User: The target is a bacterial ankyrin repeat domain-containing protein: MNDKPERLGPELVEAFVGSAHGDLEAVRELLAAEPVLANAAWDWGGGDWETALGAAAHMGRRDIAELLLDRGARLDIFAAAMLGEVEIVRALLAAFPGMQDARGPHGIPLVEHARKGGEQARQVLEFVKGGADRVEAGGHA

The starting binder is a nanobody: QVQLQESGGGLVQPGGSLRLSCAASGSISSFYVMGWYRQPPGKQREWVATIDSSGSTFYADSVKGRFAISRDNAKNTVYLQMNDLKPEDTAVYYCNALKKFSKSWGQGTQVTVSS

Backbone model:
Amino acid sequence: MNDKPERLGPELVEAFVGSAHGDLEAVRELLAAEPVLANAAWDWGGGDWETALGAAAHMGRRDIAELLLDRGARLDIFAAAMLGEVEIVRALLAAFPGMQDARGPHGIPLVEHARKGGEQARQVLEFVKGGADRVEAGGHA
Amino acid sequence: QVQLQESGGGLVQPGGSLRLSCAASGSISSFYVMGWYRQPPGKQREWVATIDSSGSTFYADSVKGRFAISRDNAKNTVYLQMNDLKPEDTAVYYCNALKKFSKSWGQGTQVTVSS
Repeated sequence: MNDKPERLGPELVEAFVGSAHGDLEAVRELLAAEPVLANAAWDWGGGDWETALGAAAHMGRRDIAELLLDRGARLDIFAAAMLGEVEIVRALLAAFPGMQDARGPHGIPLVEHARKGGEQARQVLEFVKGGADRVEAGGHA
Repeated sequence: QVQLQESGGGLVQPGGSLRLSCAASGSISSFYVMGWYRQPPGKQREWVATIDSSGSTFYADSVKGRFAISRDNAKNTVYLQMNDLKPEDTAVYYCNALKKFSKSWGQGTQVTVSS
């Protein structure tokens, strides 16, 4: 007998993460029906992991990202960058400089998440571009 | 329900080139993300390249500078131009496309790089 709760169905998780790329109403409806989806992750193949928040972030969908966060999605640096959370991004890069070079879902880099955030993410975009250039050029060892 | 079909695979010598095509049965202009993945013999499927709806492209480090992803919305086709092929590029290559409620995968096309 299995002493753990049942796992979310894989087809449901895939559909939810897929919908978070641009379908706010589907995300809202699925979260209402199954709140634990807020932190579900899907491997599209070869370690291309994505949460719904990750999908919303690289698509620049602030509306979907904010809904997910309101429902308990765990923030990461990629979503923070898109959302324009400059102090969060600054603190994470100060503590973990290697995250500058990390790739989000589909290989999309940190700087592109900030770019997708538009004007609200401009401070993050400039910080990530400036800091990345300085660290790279300094021959950090 | 959109169907994807890869083509253009084959046997090629190291240093050679191939162009893979991924033809969709419907319009690709509404897809969020399209990409190529590959599964080398005995290994898990791995990400190769991505093209988004704005035309921005991204590549795995192992193929950057050698591979180029592109799309032709009028022909509903995504391409992967593979140059300077190496034996480690040997794999079944799959295209995919992400639309509103699901991701569609093709059946795959074999690429073999061998002398």

Where do they meet?

Reply: The binder's CDR1 lies against target His21, Gly22 and Met59, and its CDR3 reaches target His21, Asp23 and Trp44. CDR2 and nearby framework meet the target's stretch from Arg103 to Lys116. Numbering is sequential along each chain, with no antibody scheme. All structures and binding outcomes here are computed estimates, not measurements.

User: Call the best design so far the incumbent. Binder Tyr32 touches target His21, Gly22 and Met59, and binder Lys103 touches target Trp44. After Y32R+K103R, how well does it bind?

Reply: Less well than before, according to the prediction. The mutant has no reliable pose, so its contacts are unknown and neither edit can be singled out.

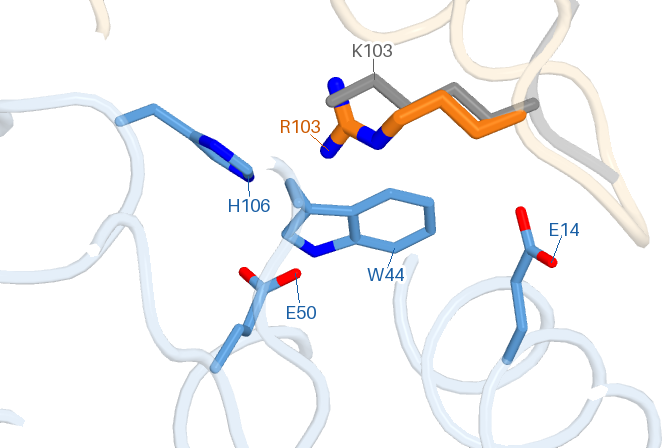
K103R overlaid on the incumbent's pose near target Glu14 and Trp44, with the old side chain gray, the new one orange and target residues blue. Throughout, dashed lines are the polar contacts of just the one model drawn; only those that persist from model to model count as bonds in the text.

User: Will K103Y alone, replacing that lysine against target Trp44, let the binder engage more strongly?

Reply: Yes, more strongly, by prediction. Binder Tyr103 keeps target Trp44 and adds Glu14, although binder Tyr32 leaves target Met59. The ring probably offers a broader packing surface than lysine. This mutant becomes the incumbent.

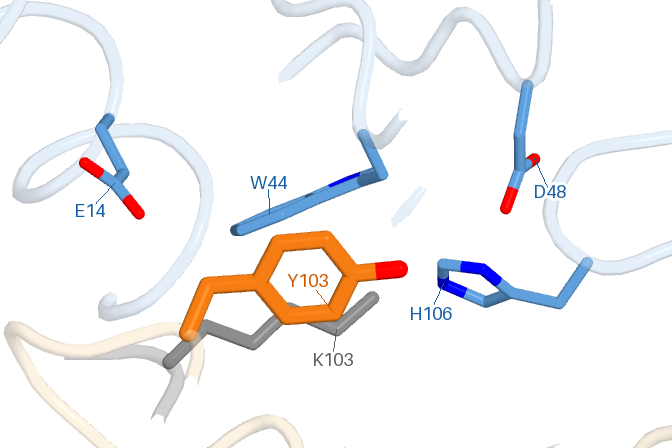
K103Y with target Glu14 and Trp44.

User: Binder Val33 touches target His106, Phe58 lies on target Ile108, Pro109 and Glu112, Leu98 meets target Trp44, and Ser102 grazes target Glu14. Would V33W+F58Y+L98D+S102P be worth keeping?

Reply: Yes, predicted binding improves, and all four carry forward. Binder Trp33 hydrogen-bonds to target His21 and His106 and packs against both and Trp44. Binder Tyr58 retains target Ile108 and Glu112, Asp98 stays on target Trp44, and Pro102 has no consistent partner. Elsewhere, binder Asn96 bonds to target Trp44's backbone, Tyr103 moves to target Trp42, and Lys100 loses its salt bridge to target Asp23. The larger ring at binder position 33 plausibly helps, but no edit is isolated.

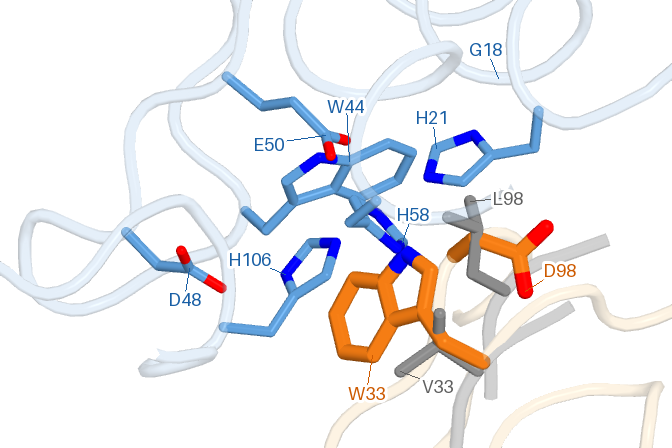
V33W and L98D with target His21, Trp44 and His106.

User: Binder Trp33 now spans target His21, Trp44 and His106. How does it fare after W33H?

Reply: It is predicted to bind less well. Binder His33 keeps target Trp44 and His106 but loses His21, and binder Tyr32 slips off target Gly22 and Met59. The smaller ring seems unable to bridge both histidines.

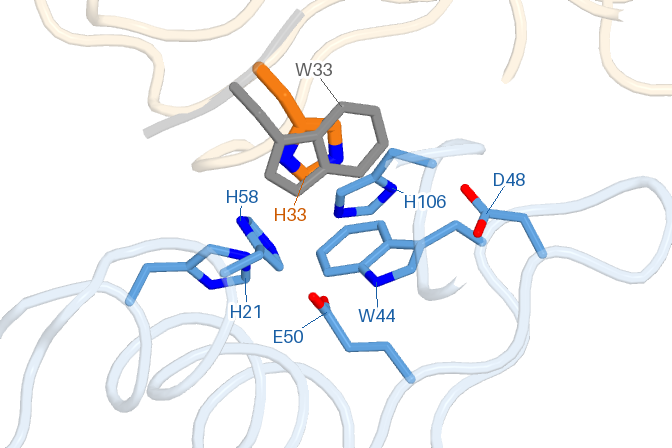
W33H with target His21, Trp44 and His106.

User: Binder Tyr58 rests on target Ile108 and Glu112, and Asp98 on target Trp44. Will Y58E+D98Y strengthen engagement?

Reply: No, it is predicted to be far weaker, and no dependable pose emerges. A glutamate might be repelled by target Glu112, or the new tyrosine might crowd target Trp44.

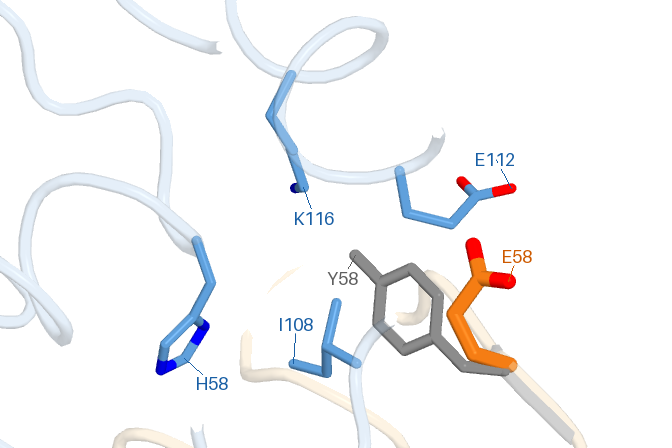
Y58E overlaid on the incumbent's pose near target Ile108 and Glu112.

User: Binder Thr50 hydrogen-bonds to target His106's backbone, while Tyr58 covers target Ile108 and Glu112. Is T50A+Y58R worth adopting?

Reply: No, predicted binding declines sharply, leaving the pose uncertain. Alanine lacks the bonding hydroxyl and arginine lacks the ring, so either loss could matter.

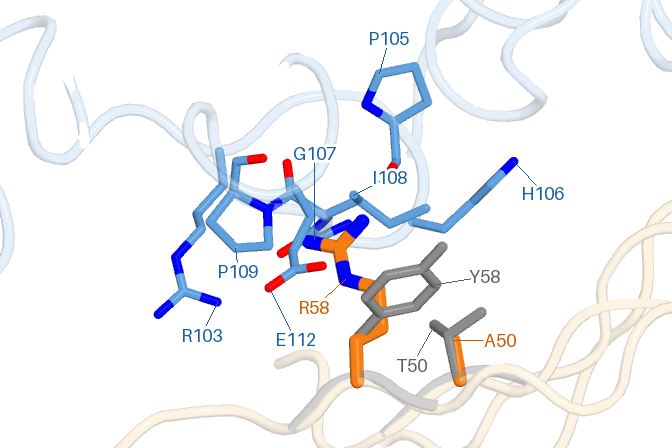
T50A and Y58R overlaid on the incumbent's pose near target His106, Ile108 and Glu112.

User: Binder Lys100 only brushes target Glu14, while Tyr103 hydrogen-bonds to it and packs against it and target Trp42. How well does K100Y+Y103Q bind?

Reply: It is expected to bind about as well as before, so the incumbent stays. Binder Gln103 makes no lasting contact, but Tyr100 settles against target Glu14. One ring may compensate for the other.

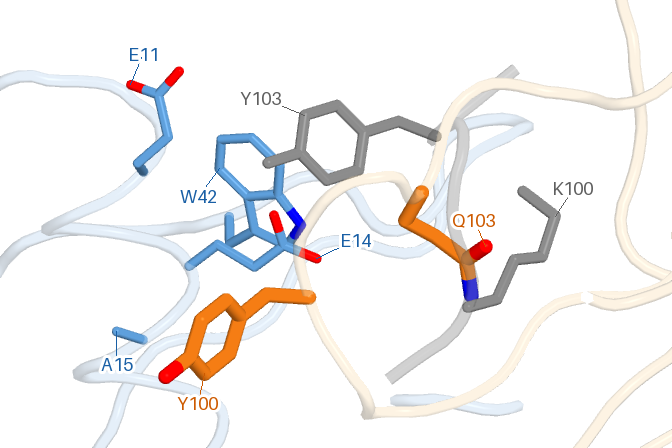
K100Y and Y103Q with target Glu14 and Trp42.

User: Binder Ser56 and Tyr59 graze target Lys116 and Arg103, respectively. Binder Asn96 bonds to target Trp44's backbone, and Tyr103 holds target Glu14 and Trp42. Will S56R+Y59F+N96Y+Y103R engage more strongly?

Reply: No, far less strongly in the prediction, with no trustworthy pose. Losing the asparagine's hydrogen bond or the tyrosine's packing could contribute, but four edits obscure the cause.

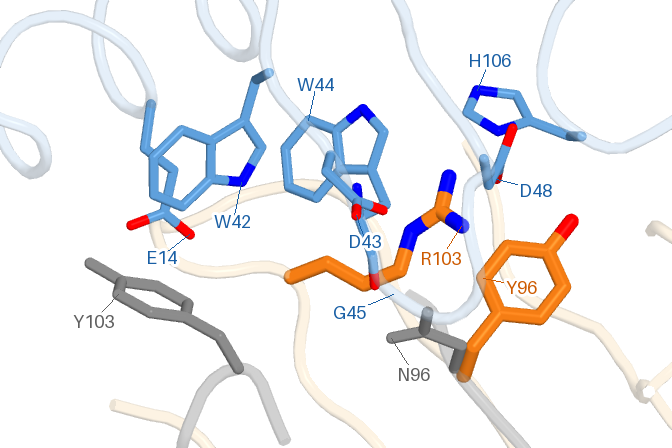
N96Y and Y103R overlaid on the incumbent's pose near target Glu14, Trp42 and Trp44.

User: Binder Tyr32 touches target His21, Gly22 and Met59, while Phe101 has no steady partner. Would Y32H+F101S be worth keeping?

Reply: Yes, computed binding improves, making this the incumbent. Binder His32 keeps target His21 and Met59, and Ser101 skims target Glu14. Binder Lys100 gains a salt bridge to target Glu14, Pro102 reaches target Glu11, and Tyr37 meets target Trp44. Binder Asp52 loses its salt bridge to target Lys116, and Trp47 its bond to target His106's backbone. CDR3 may sit better against the target's helix, though either edit could be responsible.

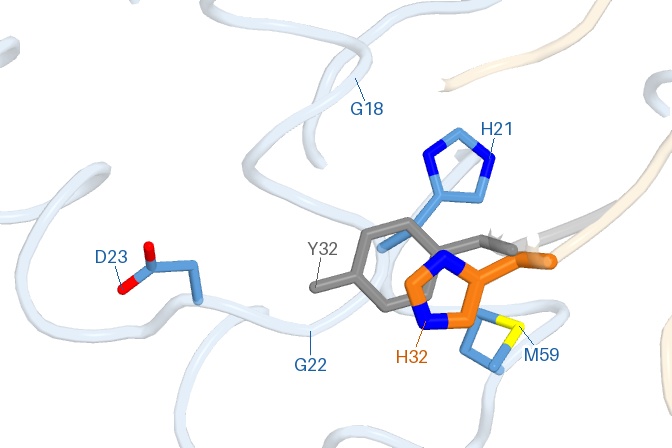
Y32H with target His21, Gly22 and Met59.

User: Binder Pro102 lies against target Glu11 and Glu14. What about binding after P102G?

Reply: Modelled binding is much weaker. Binder Gly102 hardly reaches target Glu14, and framework packing against target Gly46, Asp48 and Arg103 disappears. Proline likely supplies both contact surface and a stiffer loop, whereas glycine adds flexibility.

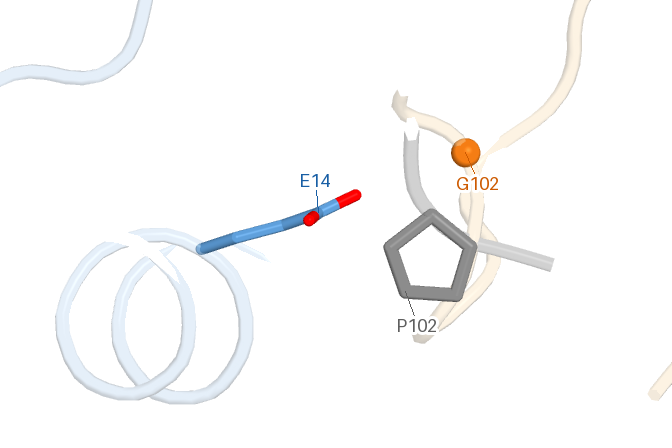
P102G near target Glu14, with the incumbent overlaid on the mutant's pose.

User: Binder Trp33 bridges target His21, Trp44 and His106. Binder Tyr103 packs against target Pro10, Glu11 and Trp42, with a backbone hydrogen bond to Glu14. Will W33L+Y103E tighten engagement?

Reply: No, predicted engagement is far weaker, without a credible pose. Leucine's side chain cannot hydrogen-bond to the histidines, and glutamate would face an acidic helix. Either could explain it.

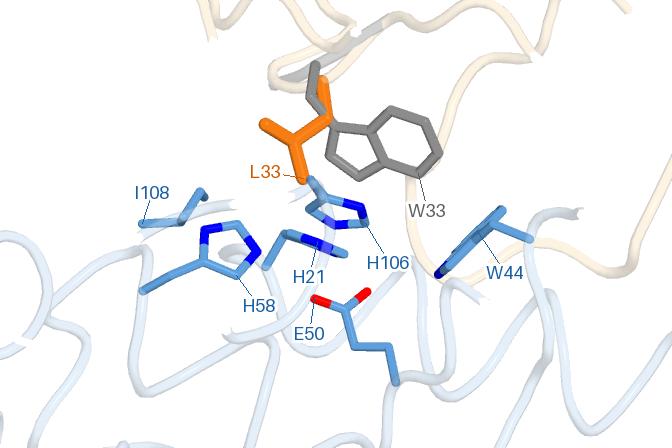
W33L overlaid on the incumbent's pose near target His21, Trp44 and His106.

User: Binder Tyr58 covers target Gly107, Ile108 and Pro109, and Asn96 bonds to target Trp44's backbone. Is Y58P+N96K worth adopting?

Reply: No, modelled binding falls steeply, and the pose is unresolved. Proline may distort the binder's strand, while lysine may be too long to replace asparagine's bond.

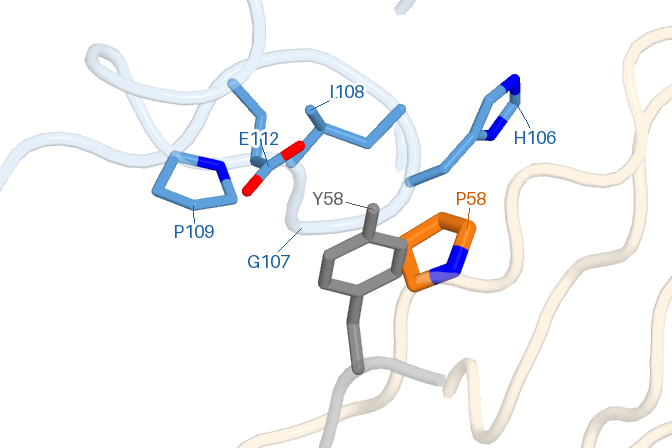
Y58P with target Gly107, Ile108 and Pro109.

User: Binder Asp52 now has no regular contact with the target. After D52M, how well does it bind?

Reply: It is predicted to bind better, and the edit is kept. Binder Met52 packs against target Ile108, so a hydrophobic contact in place of an idle charge is the likely benefit. The gain comes despite binder Lys64 approaching the similarly charged target Arg103.

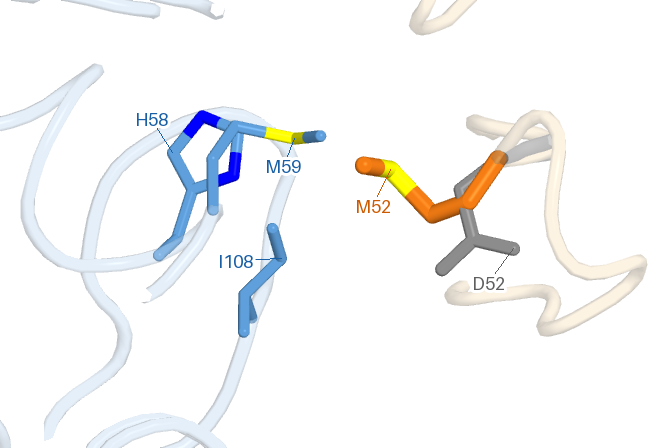
D52M with target His58, Met59 and Ile108.

User: Binder Lys100 forms a salt bridge with target Glu14, and Tyr103 contacts target Pro10, Glu11, Glu14 and Trp42. Will K100R+Y103W engage more strongly?

Reply: No, it is expected to engage far less strongly, and no convincing pose appears. Charge and aromatic character are preserved, so the bulkier shape of one or both residues may be at fault.

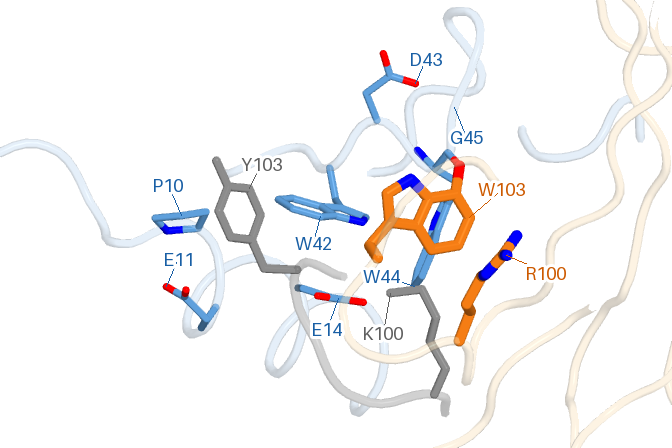
K100R and Y103W with target Pro10, Glu11, Glu14 and Trp42.

User: Binder Tyr58 lies across target Gly107, Ile108, Pro109 and Glu112. Is Y58R alone worth keeping?

Reply: No, predicted binding drops heavily, with no settled pose. Arginine could in principle pair with target Glu112, but this largely nonpolar patch apparently prefers a ring. This edit may also suffice to explain the T50A+Y58R result.

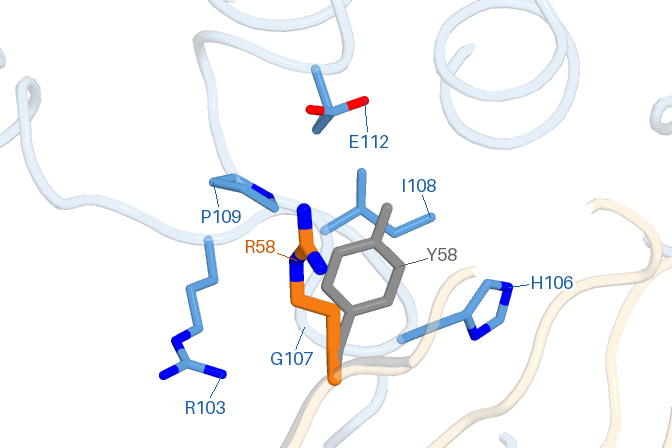
Y58R overlaid on the incumbent's pose near target Ile108, Pro109 and Glu112.

User: Binder Tyr103 still contacts target Pro10, Glu11, Glu14 and Trp42. How well does it bind after Y103R alone?

Reply: Far less well, as modelled. The pose shifts, and binder Arg103 lands on target Trp44. Binder His32 and Trp33 both lose target His21, the former moving to target His58 and Lys116 and the latter gaining target Ile108. Tyrosine's fit seems to help position the binder in a way that a positive charge cannot, even beside glutamates.

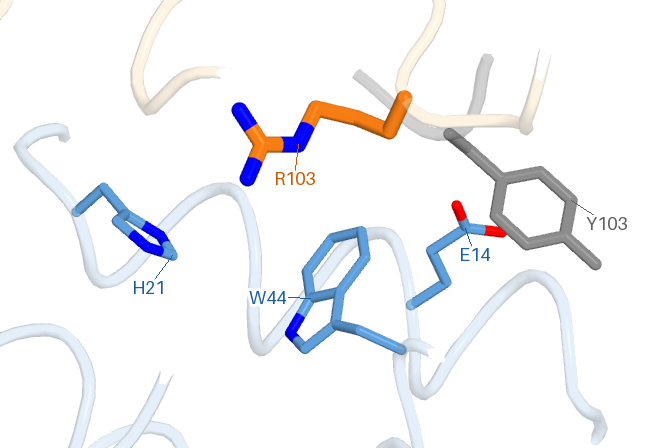
Y103R near target Glu14, His21 and Trp44, with the incumbent overlaid on the mutant's pose.

User: Which design is best overall?

Reply: The one carrying Y32H+V33W+D52M+F58Y+L98D+F101S+S102P+K103Y. It is predicted to bind far better than the start, with a confidently modelled interface.

Its sequence is: QVQLQESGGGLVQPGGSLRLSCAASGSISSFHWMGWYRQPPGKQREWVATIMSSGSTYYADSVKGRFAISRDNAKNTVYLQMNDLKPEDTAVYYCNADKKSPYSWGQGTQVTVSS

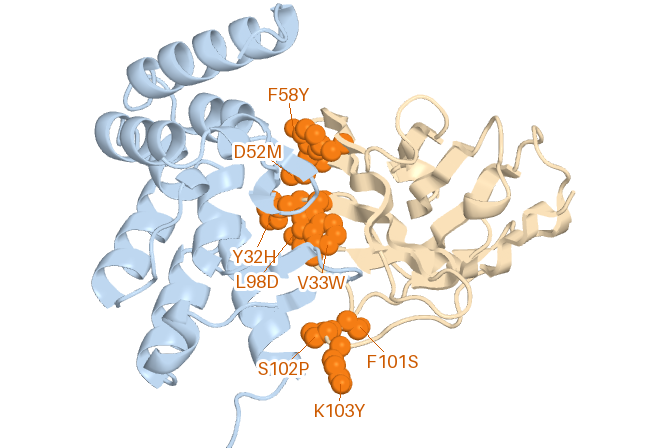
The final complex, with the target pale blue, the binder pale orange and side chains that differ from the start as orange spheres.

User: What does this target want from a binder?

Reply: The predictions favor well-fitted rings. Binder Trp33 bridges target His21, Trp44 and His106. Binder Tyr58 covers target Gly107 to Pro109, with hydrophobic Met52 also on Ile108. Binder Pro102 and Tyr103 fit against the helix bearing target Glu11 and Glu14, and the tyrosine also reaches target Trp42. Single edits support all five choices.

The modelled interface also retains hydrogen bonds from binder Thr50 and Asn96 to the target's backbone, and salt bridges from binder Lys100 and Asp61 to target Glu14 and Arg103, respectively. Their individual contributions are untested.

In the binder, the predictions disfavor shrinking Trp33 to histidine, loosening Pro102 to glycine, and placing arginine at 58 or 103. Nearby acidic residues on the target do not make a positive charge a good substitute for a ring that fits.